# Minibinder substitutions against gamma-glutamylaminecyclotransferase

A methionine in a loop of the target, gamma-glutamylaminecyclotransferase, marked the site considered here, offering a nonpolar surface beside a run of acidic and aromatic residues. The binder was a helical miniprotein of 63 residues.

Target sequence: MARVFIYGTLKRGQPNHKVLLDGANGRAAFQGRGRTVEPYPLVIAGEHNIPWLLNLPGQGRCVAGEIYVVDEQMLSFLDEFEGCPDMYQRTPVRVTVLEWEGRQGTPEEMPATDGTLQCFVYSTASYAPEWVRLPHHDNYDSRGEHGLPYNPRENR

Starting binder sequence: QPEDLDAQKARRFTIRVAQEIRDFRRDHAGDRAETQRRADRFMRVLRYRFADLVPLGEELLAQ

Structure prediction before any mutation:
């Protein structure tokens, strides 16, 4: 089992959330919501308006997201779904827990005493320098105020 | 800009994974079930995330 922090199109209510619900991909269980302890640049970039967490900790903003526990099959699938290592890389991140629901079902590891958890996140170290100068978000919503709606490839 | 980095990375990913599946097929010819599982997963990823690359993925797996 692995803990994954989801900040982008895989979140509940976002365009790709269905991927986490499809049993052919493995199993994923929502645990709670959190925010990255360190700031990161979260930008919307490319012709498909994809959210990218840049692996440049210390810059940008602390990023809101969702905490999931996934089985080995789902973790392997998510690595492929995120185009690792060509597009994103799976890297460690520390997350401050804002809401915790995992206590209500099958017990999972509770947050540390300081209210944080270590998770994996999909970030990228391979980005155009110009991306760092794009607006930095603290939360992703594909229909948010940024005016850059997610343009999935299936709409072509 | 003549080329989108997102699109470049998606093509590189597609080419690399298809090659890995072809390599597995060559190196583990007796394990047709695992080869098929890998191919099916790869194509499912393409359909979910990179639908415009589905024809490329199919072509590369057929090699």
């Amino acid at each position: 089992m692995a803990r994954v922090f989801i900040y982008g199109t895989l979140k509940r209510g976002q365009p790709n959330h269905k991927v986490l619900l499809d049993g052919a991909n493995g199993r994923a269980a929502f645990q709670g919501r959190g925010r990255t302890v360190e700031p990161y640049p979260l930008v919307i970039a490319g012709e498909h308006n994809i959210p990218w967490l840049l692996n440049l900790p210390g810059q940008g903003r602390c990023v809101a997201g969702e905490i999931y526990v996934v089985d080995e099959q789902m973790l392997s699938f998510l690595d492929e779904f995120e185009g690792c290592p060509d597009m994103y890389q799976r890297t460690p991140v520390r997350v401050t827990v804002l809401e915790w629901e995992g206590r209500q079902g099958t017990p999972e590891e509770m947050p540390a005493t300081d209210g944080t958890l270590q998770c994996f996140v999909y970030s990228t170290a391979s980005y155009a320098p110009e991306w760092v100068r794009l607006p930095h978000h603290d939360n992703y919503d594909s229909r948010g105020e940024h005016g850059l709606p997610y343009n999935p490839r299936e709409n072509r | 800009q003549p080329e989108d980095l997102d699109a470049q990375k998606a093509r590189r990913f597609t080419i690399r994974v298809a090659q890995e599946i072809r390599d597995f097929r060559r190196d583990h010819a007796g394990d047709r079930a695992e080869t098929q599982r890998r191919a099916d997963r790869f194509m499912r990823v393409l359909r979910y995330r990179f639908a415009d690359l589905v024809p490329l993925g199919e072509e590369l797996l057929a090699q």

All structures and binding outcomes were computational estimates, and none was measured. Each round was compared with the parent sequence, the best design up to that point, and substitutions were carried forward only where stated.

## Round 1: F13H

F13H left predicted binding level with the parent sequence. In helix 1, binder Phe13 had rested against target Glu80, Gly83 and Asp86. Histidine kept the latter two contacts and hydrogen-bonded to the Glu80 backbone, suggesting that a polar ring could serve equally well.

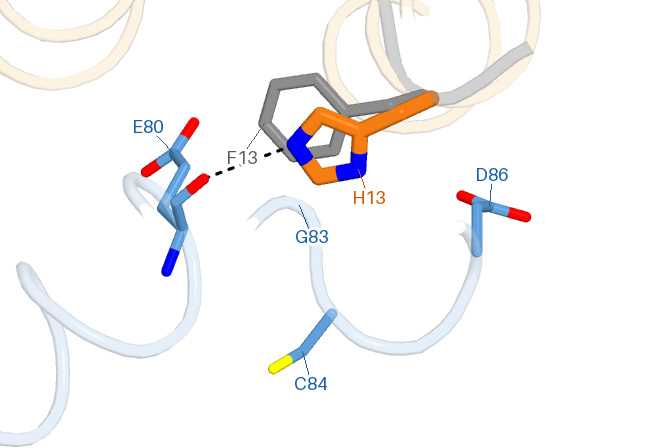
F13H near target Glu80, Gly83 and Asp86, with the old side chain gray, the new one orange and target residues blue. Dashes in these pictures mark polar contacts in a single prediction; only those that persist from model to model count as bonds in the text.

## Round 2: K9M

With K9M, the binder was predicted to be a tighter partner. In helix 1, methionine kept lysine's packing against target Met87 and Ser126, lost a hydrogen bond to the Ser126 backbone and reached Trp52. This partly nonpolar patch probably suited an uncharged side chain better. K9M was carried forward.

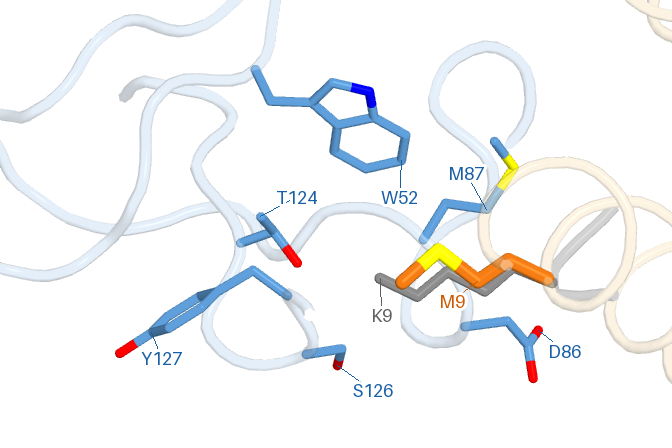
K9M with target Trp52, Met87 and Ser126.

## Round 3: R12E

On balance, R12E left modelled binding unaffected. Arg12, in binder helix 1, had only grazed target Asp86. Glutamate put a like charge near that aspartate, while binder Ala10 gained contact with target Met87. The position appeared peripheral.

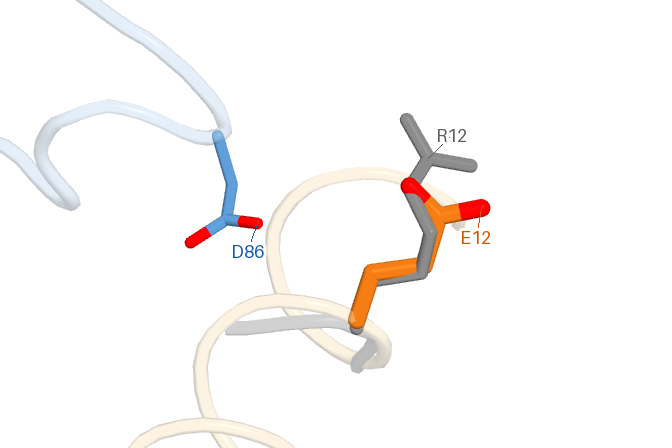
R12E beside target Asp86.

## Round 4: R41Q

With R41Q, binding was expected to increase. In helix 2, glutamine gave up arginine's salt bridge to target Glu80 but still hydrogen-bonded to Ser76 and lay against Phe77 and Glu80. The contacts alone did not explain the gain. R41Q joined the parent sequence.

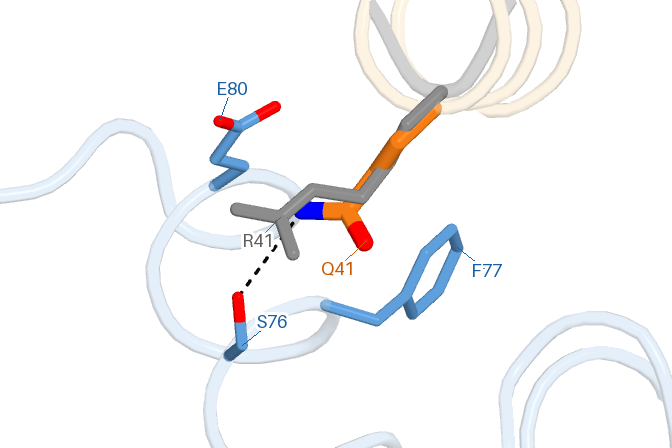
R41Q with target Ser76, Phe77 and Glu80.

## Round 5: D4F and Y48R

Together, D4F and Y48R sharply reduced predicted binding. Binder Asp4, in a loop, had hydrogen-bonded to the backbone of target Glu47. Binder Tyr48, in helix 2, had touched target Lys18, Val19, Phe77 and Phe81 and hydrogen-bonded to Asp22. The variant could not be placed reliably. Arginine may have suited that largely nonpolar patch poorly, but neither substitution was tested alone.

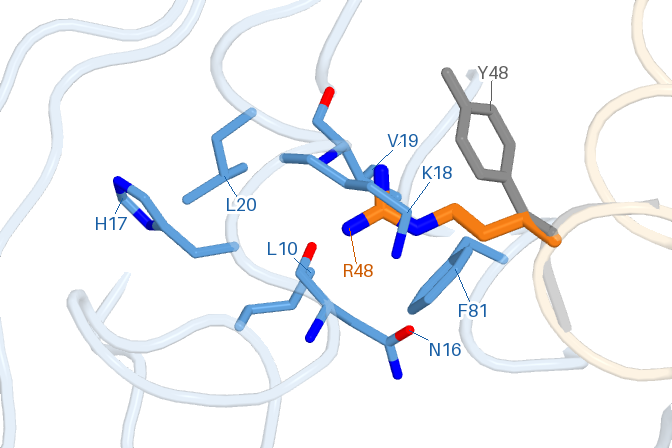
Y48R laid onto the earlier design's pose, near target Lys18, Val19 and Phe81.

## Round 6: M9L

M9L kept computed binding flat. Leucine retained methionine's contacts with target Asp86 and Met87 but lost Trp52 and Ser126, while binder Asp6 gained a salt bridge to target Arg153. Reaching the tryptophan seemed dispensable.

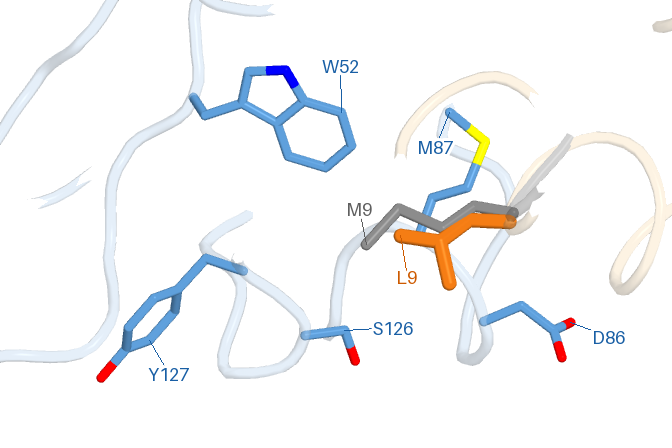
M9L with target Trp52, Asp86 and Met87.

## Round 7: R49Y

R49Y made the binder a far looser partner in the prediction. From helix 2, arginine had lain against target Phe81, hydrogen-bonded to its backbone and formed a salt bridge with Glu82. No dependable bound arrangement emerged with tyrosine, plausibly because a neutral ring could not reproduce that combination.

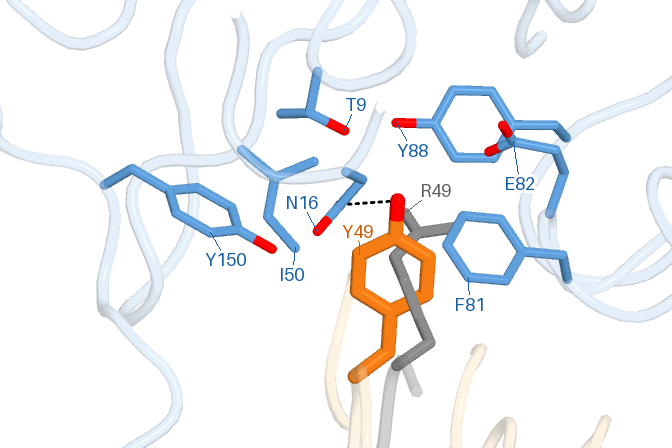
R49Y with target Phe81, Glu82 and Tyr88.

## Round 8: F13Q

The net result of F13Q was poorer predicted binding. Like histidine, glutamine hydrogen-bonded to the backbone of target Glu80, but of phenylalanine's packing partners it kept only Gly83. Binder Met9 also lost target Trp52. A flat ring extending to target Asp86 seemed more useful than the hydrogen bond.

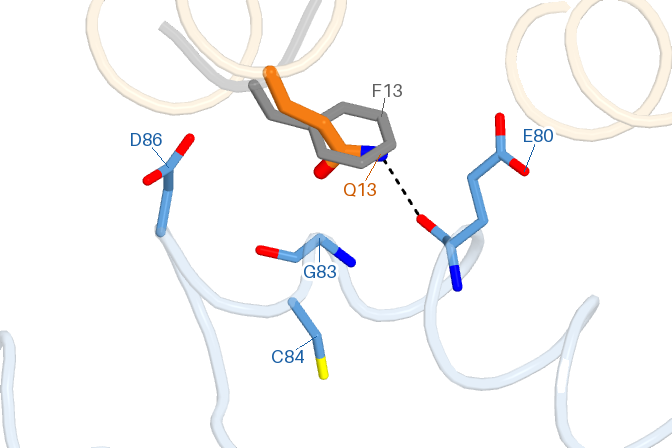
F13Q with target Glu80, Gly83 and Asp86.

## Round 9: A7Q and A51K

With A7Q and A51K, binding was expected to stay level. In helix 1, glutamine hydrogen-bonded to target Arg153, which alanine had scarcely reached, and binder Asp6 gained a salt bridge to it. In helix 3, lysine touched target Glu154 as alanine had. The added polar contacts brought no evident benefit.

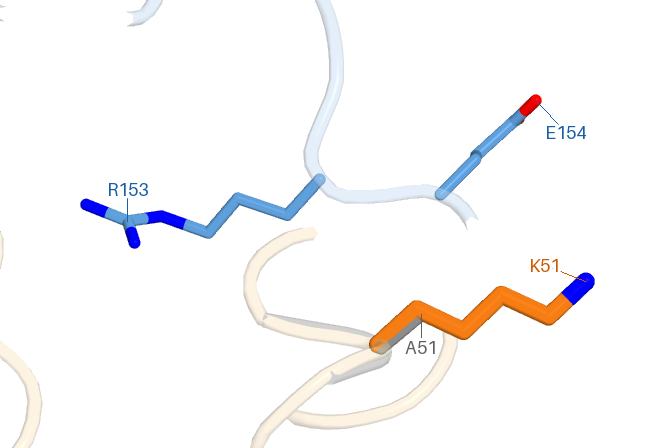
A51K with target Arg153 and Glu154.

## Round 10: D6Q and A10W

D6Q and A10W, both in helix 1, lowered modelled binding. Binder position 6 stayed in marginal contact, while tryptophan settled against target Glu82, Gly83 and Met87, where alanine had made little contact. Binder Leu5, however, lost target Tyr127, Ala128 and Trp131. The bulky ring may have displaced the helix, although D6Q could also have been responsible.

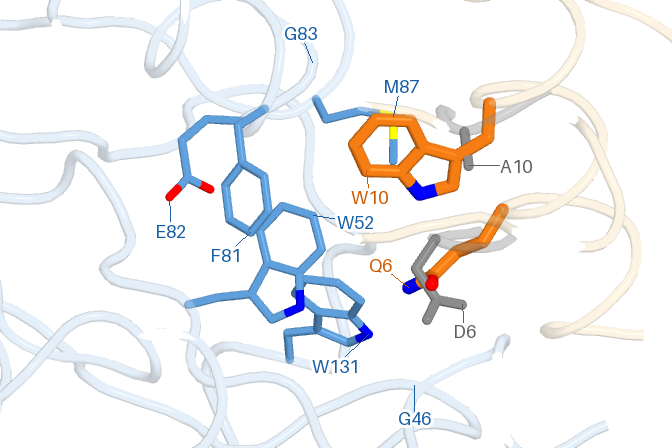
D6Q and A10W with target Trp52, Glu82, Gly83 and Met87.

## Round 11: F13H

F13H, now alongside K9M and R41Q, again left predicted binding flat. Histidine kept all of phenylalanine's packing partners and hydrogen-bonded to the backbone of target Glu80, supporting the case for a ring. Elsewhere, binder Pro55 reached target Asn155, and binder Arg16 lost its hydrogen bond to target Cys84.

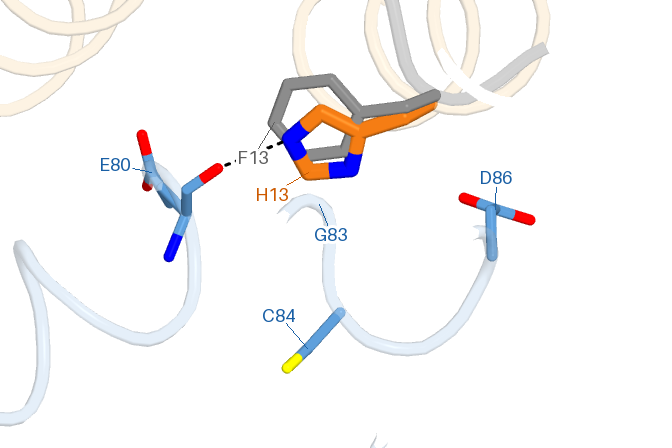
F13H with target Glu80, Gly83, Cys84 and Asp86.

## Round 12: R16F

With R16F, the binder was modelled as a much weaker partner. From helix 1, arginine had hydrogen-bonded to the backbone of target Cys84 and paired with the charge of Asp86. Phenylalanine could do neither and made no lasting contact, which probably explained the drop. Binder Leu5 also lost target Tyr127 and Ala128.

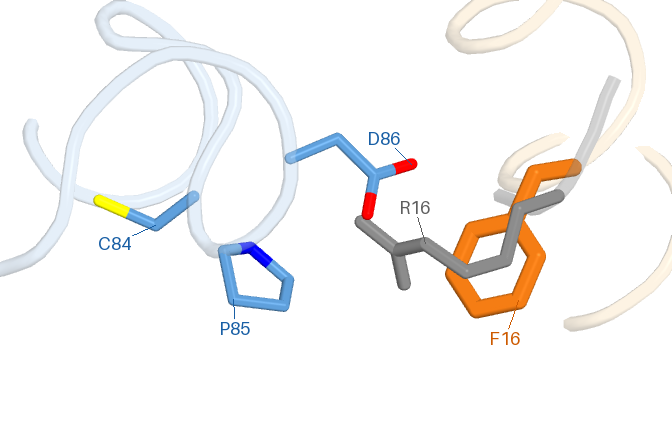
R16F with target Cys84, Pro85 and Asp86.

## Round 13: F42K

The upshot of F42K was far poorer predicted binding. Binder Phe42, in helix 2, had hardly met target Glu80, yet the variant had no reliable placement. Interface contacts did not explain this, though the ring may have supported the binder's own fold.

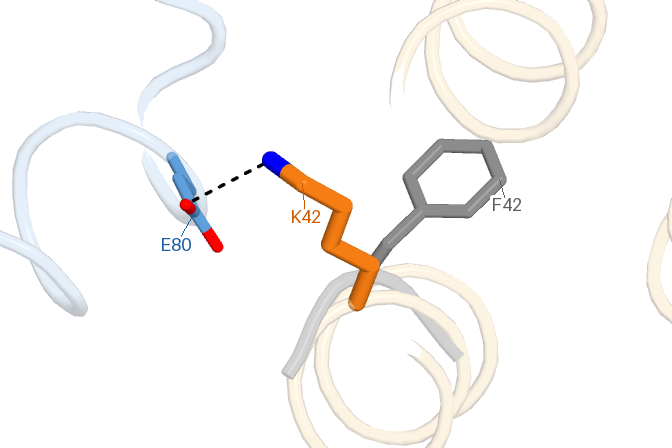
F42K near target Glu80.

## Round 14: A7D and Y48L

With A7D and Y48L, binding was expected to rise. Where alanine had only brushed target Arg153, aspartate formed a salt bridge and also hydrogen-bonded to target His48, despite the nearby negative charge of Glu47. Leucine kept only target Phe77 from tyrosine's broad set of contacts. The new charge pair may have helped, but neither substitution was isolated. Both were carried forward.

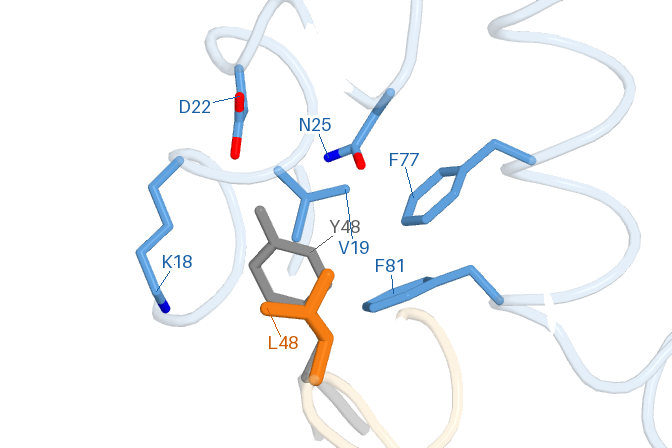
Y48L with target Lys18, Val19, Asp22, Phe77 and Phe81.

## Round 15: F13S and F50V

F13S and F50V cut computed binding steeply. Serine kept target Asp86 but lost Glu80 and Gly83. In the loop after helix 2, binder Phe50 had leaned on target Met87 and Arg153, whereas valine merely skimmed Arg153. Losing either ring, or both, could have caused the decline.

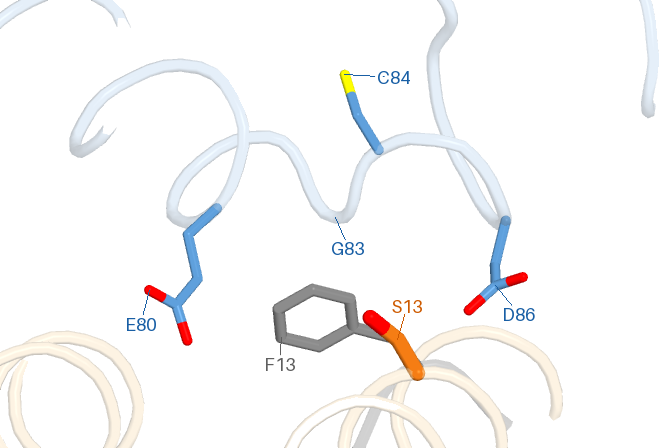
F13S with target Glu80, Gly83 and Asp86.

## Round 16: Q41K

Q41K held predicted binding about level. Lysine kept the hydrogen bond to target Ser76, lost Phe77 and restored a salt bridge to Glu80. Since lysine matched glutamine, arginine's earlier disadvantage perhaps reflected its bulk or shape more than its charge.

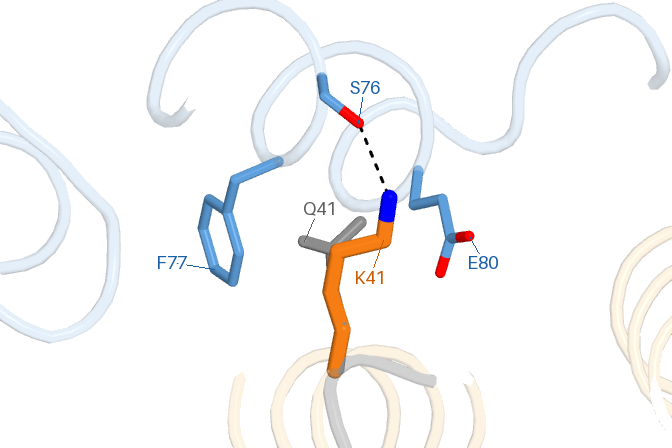
Q41K with target Ser76, Phe77 and Glu80.

## Round 17: F50Y and D52R

F50Y with D52R gave a far looser predicted partner. Tyrosine preserved the packing against target Met87 and Arg153. In helix 3, binder Asp52 had formed a salt bridge with target Arg153, whereas arginine lay beside the like-charged target Arg156 and hydrogen-bonded to its backbone. Binder Asp7 also switched from Arg153 to Arg156. Charge reversal near this basic stretch was a plausible cause, though F50Y could not be excluded.

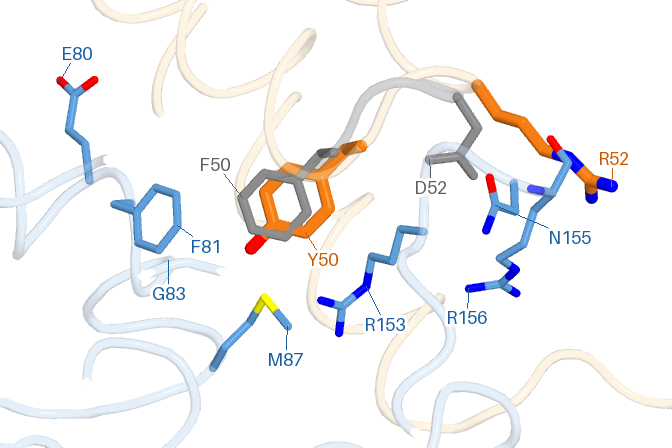
F50Y and D52R with target Met87, Arg153 and Arg156.

## Round 18: M9L

Overall, M9L on the updated parent sequence left modelled binding unaffected. Leucine again kept target Asp86 and Met87 while losing Trp52 and Ser126. Binder Arg16 gained contact with target Pro85, and binder Ala51 lost target Asn155.

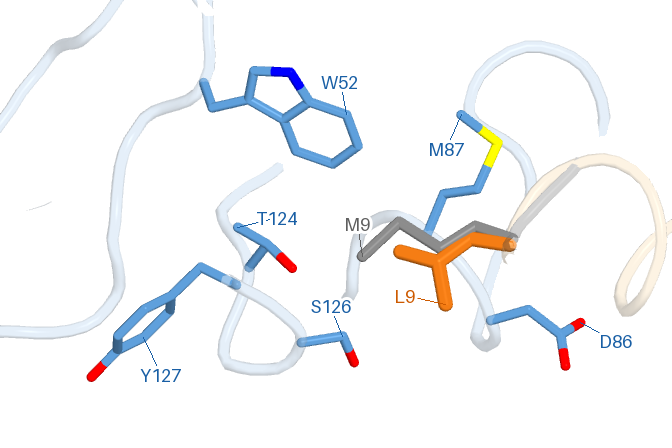
M9L with target Trp52, Asp86, Met87 and Ser126.

## Round 19: M9Q

With M9Q, binding was expected to hold steady. Glutamine lost target Trp52 but lay against Asp86 and Met87 and hydrogen-bonded to the backbones of Asp86 and Ser126. As a polar residue also served, the benefit of K9M probably came from removing the charge.

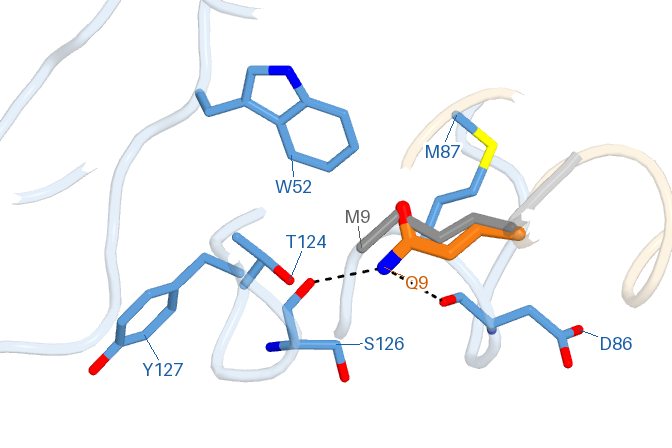
M9Q with target Asp86, Met87 and Ser126.

## The design with A7D, K9M, R41Q and Y48L

The best design overall carried A7D, K9M, R41Q and Y48L. Its predicted binding was far better than that of the start, and its interface was modelled with confidence.

Final binder sequence: QPEDLDDQMARRFTIRVAQEIRDFRRDHAGDRAETQRRADQFMRVLRLRFADLVPLGEELLAQ

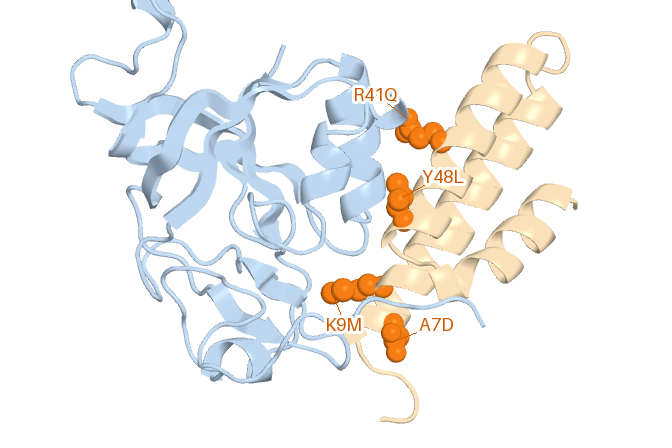
The final complex, with the target pale blue, the binder pale orange and side chains that differ from the start as orange spheres.

The predictions favored binder arginines at 16 and 49, each pairing with a target carboxylate and bonding to nearby backbone, and a ring at 13, either phenylalanine or histidine. Beside target Met87, position 9 did best uncharged, as methionine, leucine or glutamine. Position 41 suited glutamine or lysine, hydrogen-bonded to target Ser76.

Less certainly, since the evidence came from paired substitutions, they favored aspartates at 7 and 52 facing target Arg153, phenylalanine at 50 and leucine at 48. They argued against aromatic replacements for binder Arg16 or Arg49, loss of the ring at 13, lysine in place of Phe42 and, more tentatively, a positive charge at 48 or 52 or changes that pulled binder Leu5 off the target.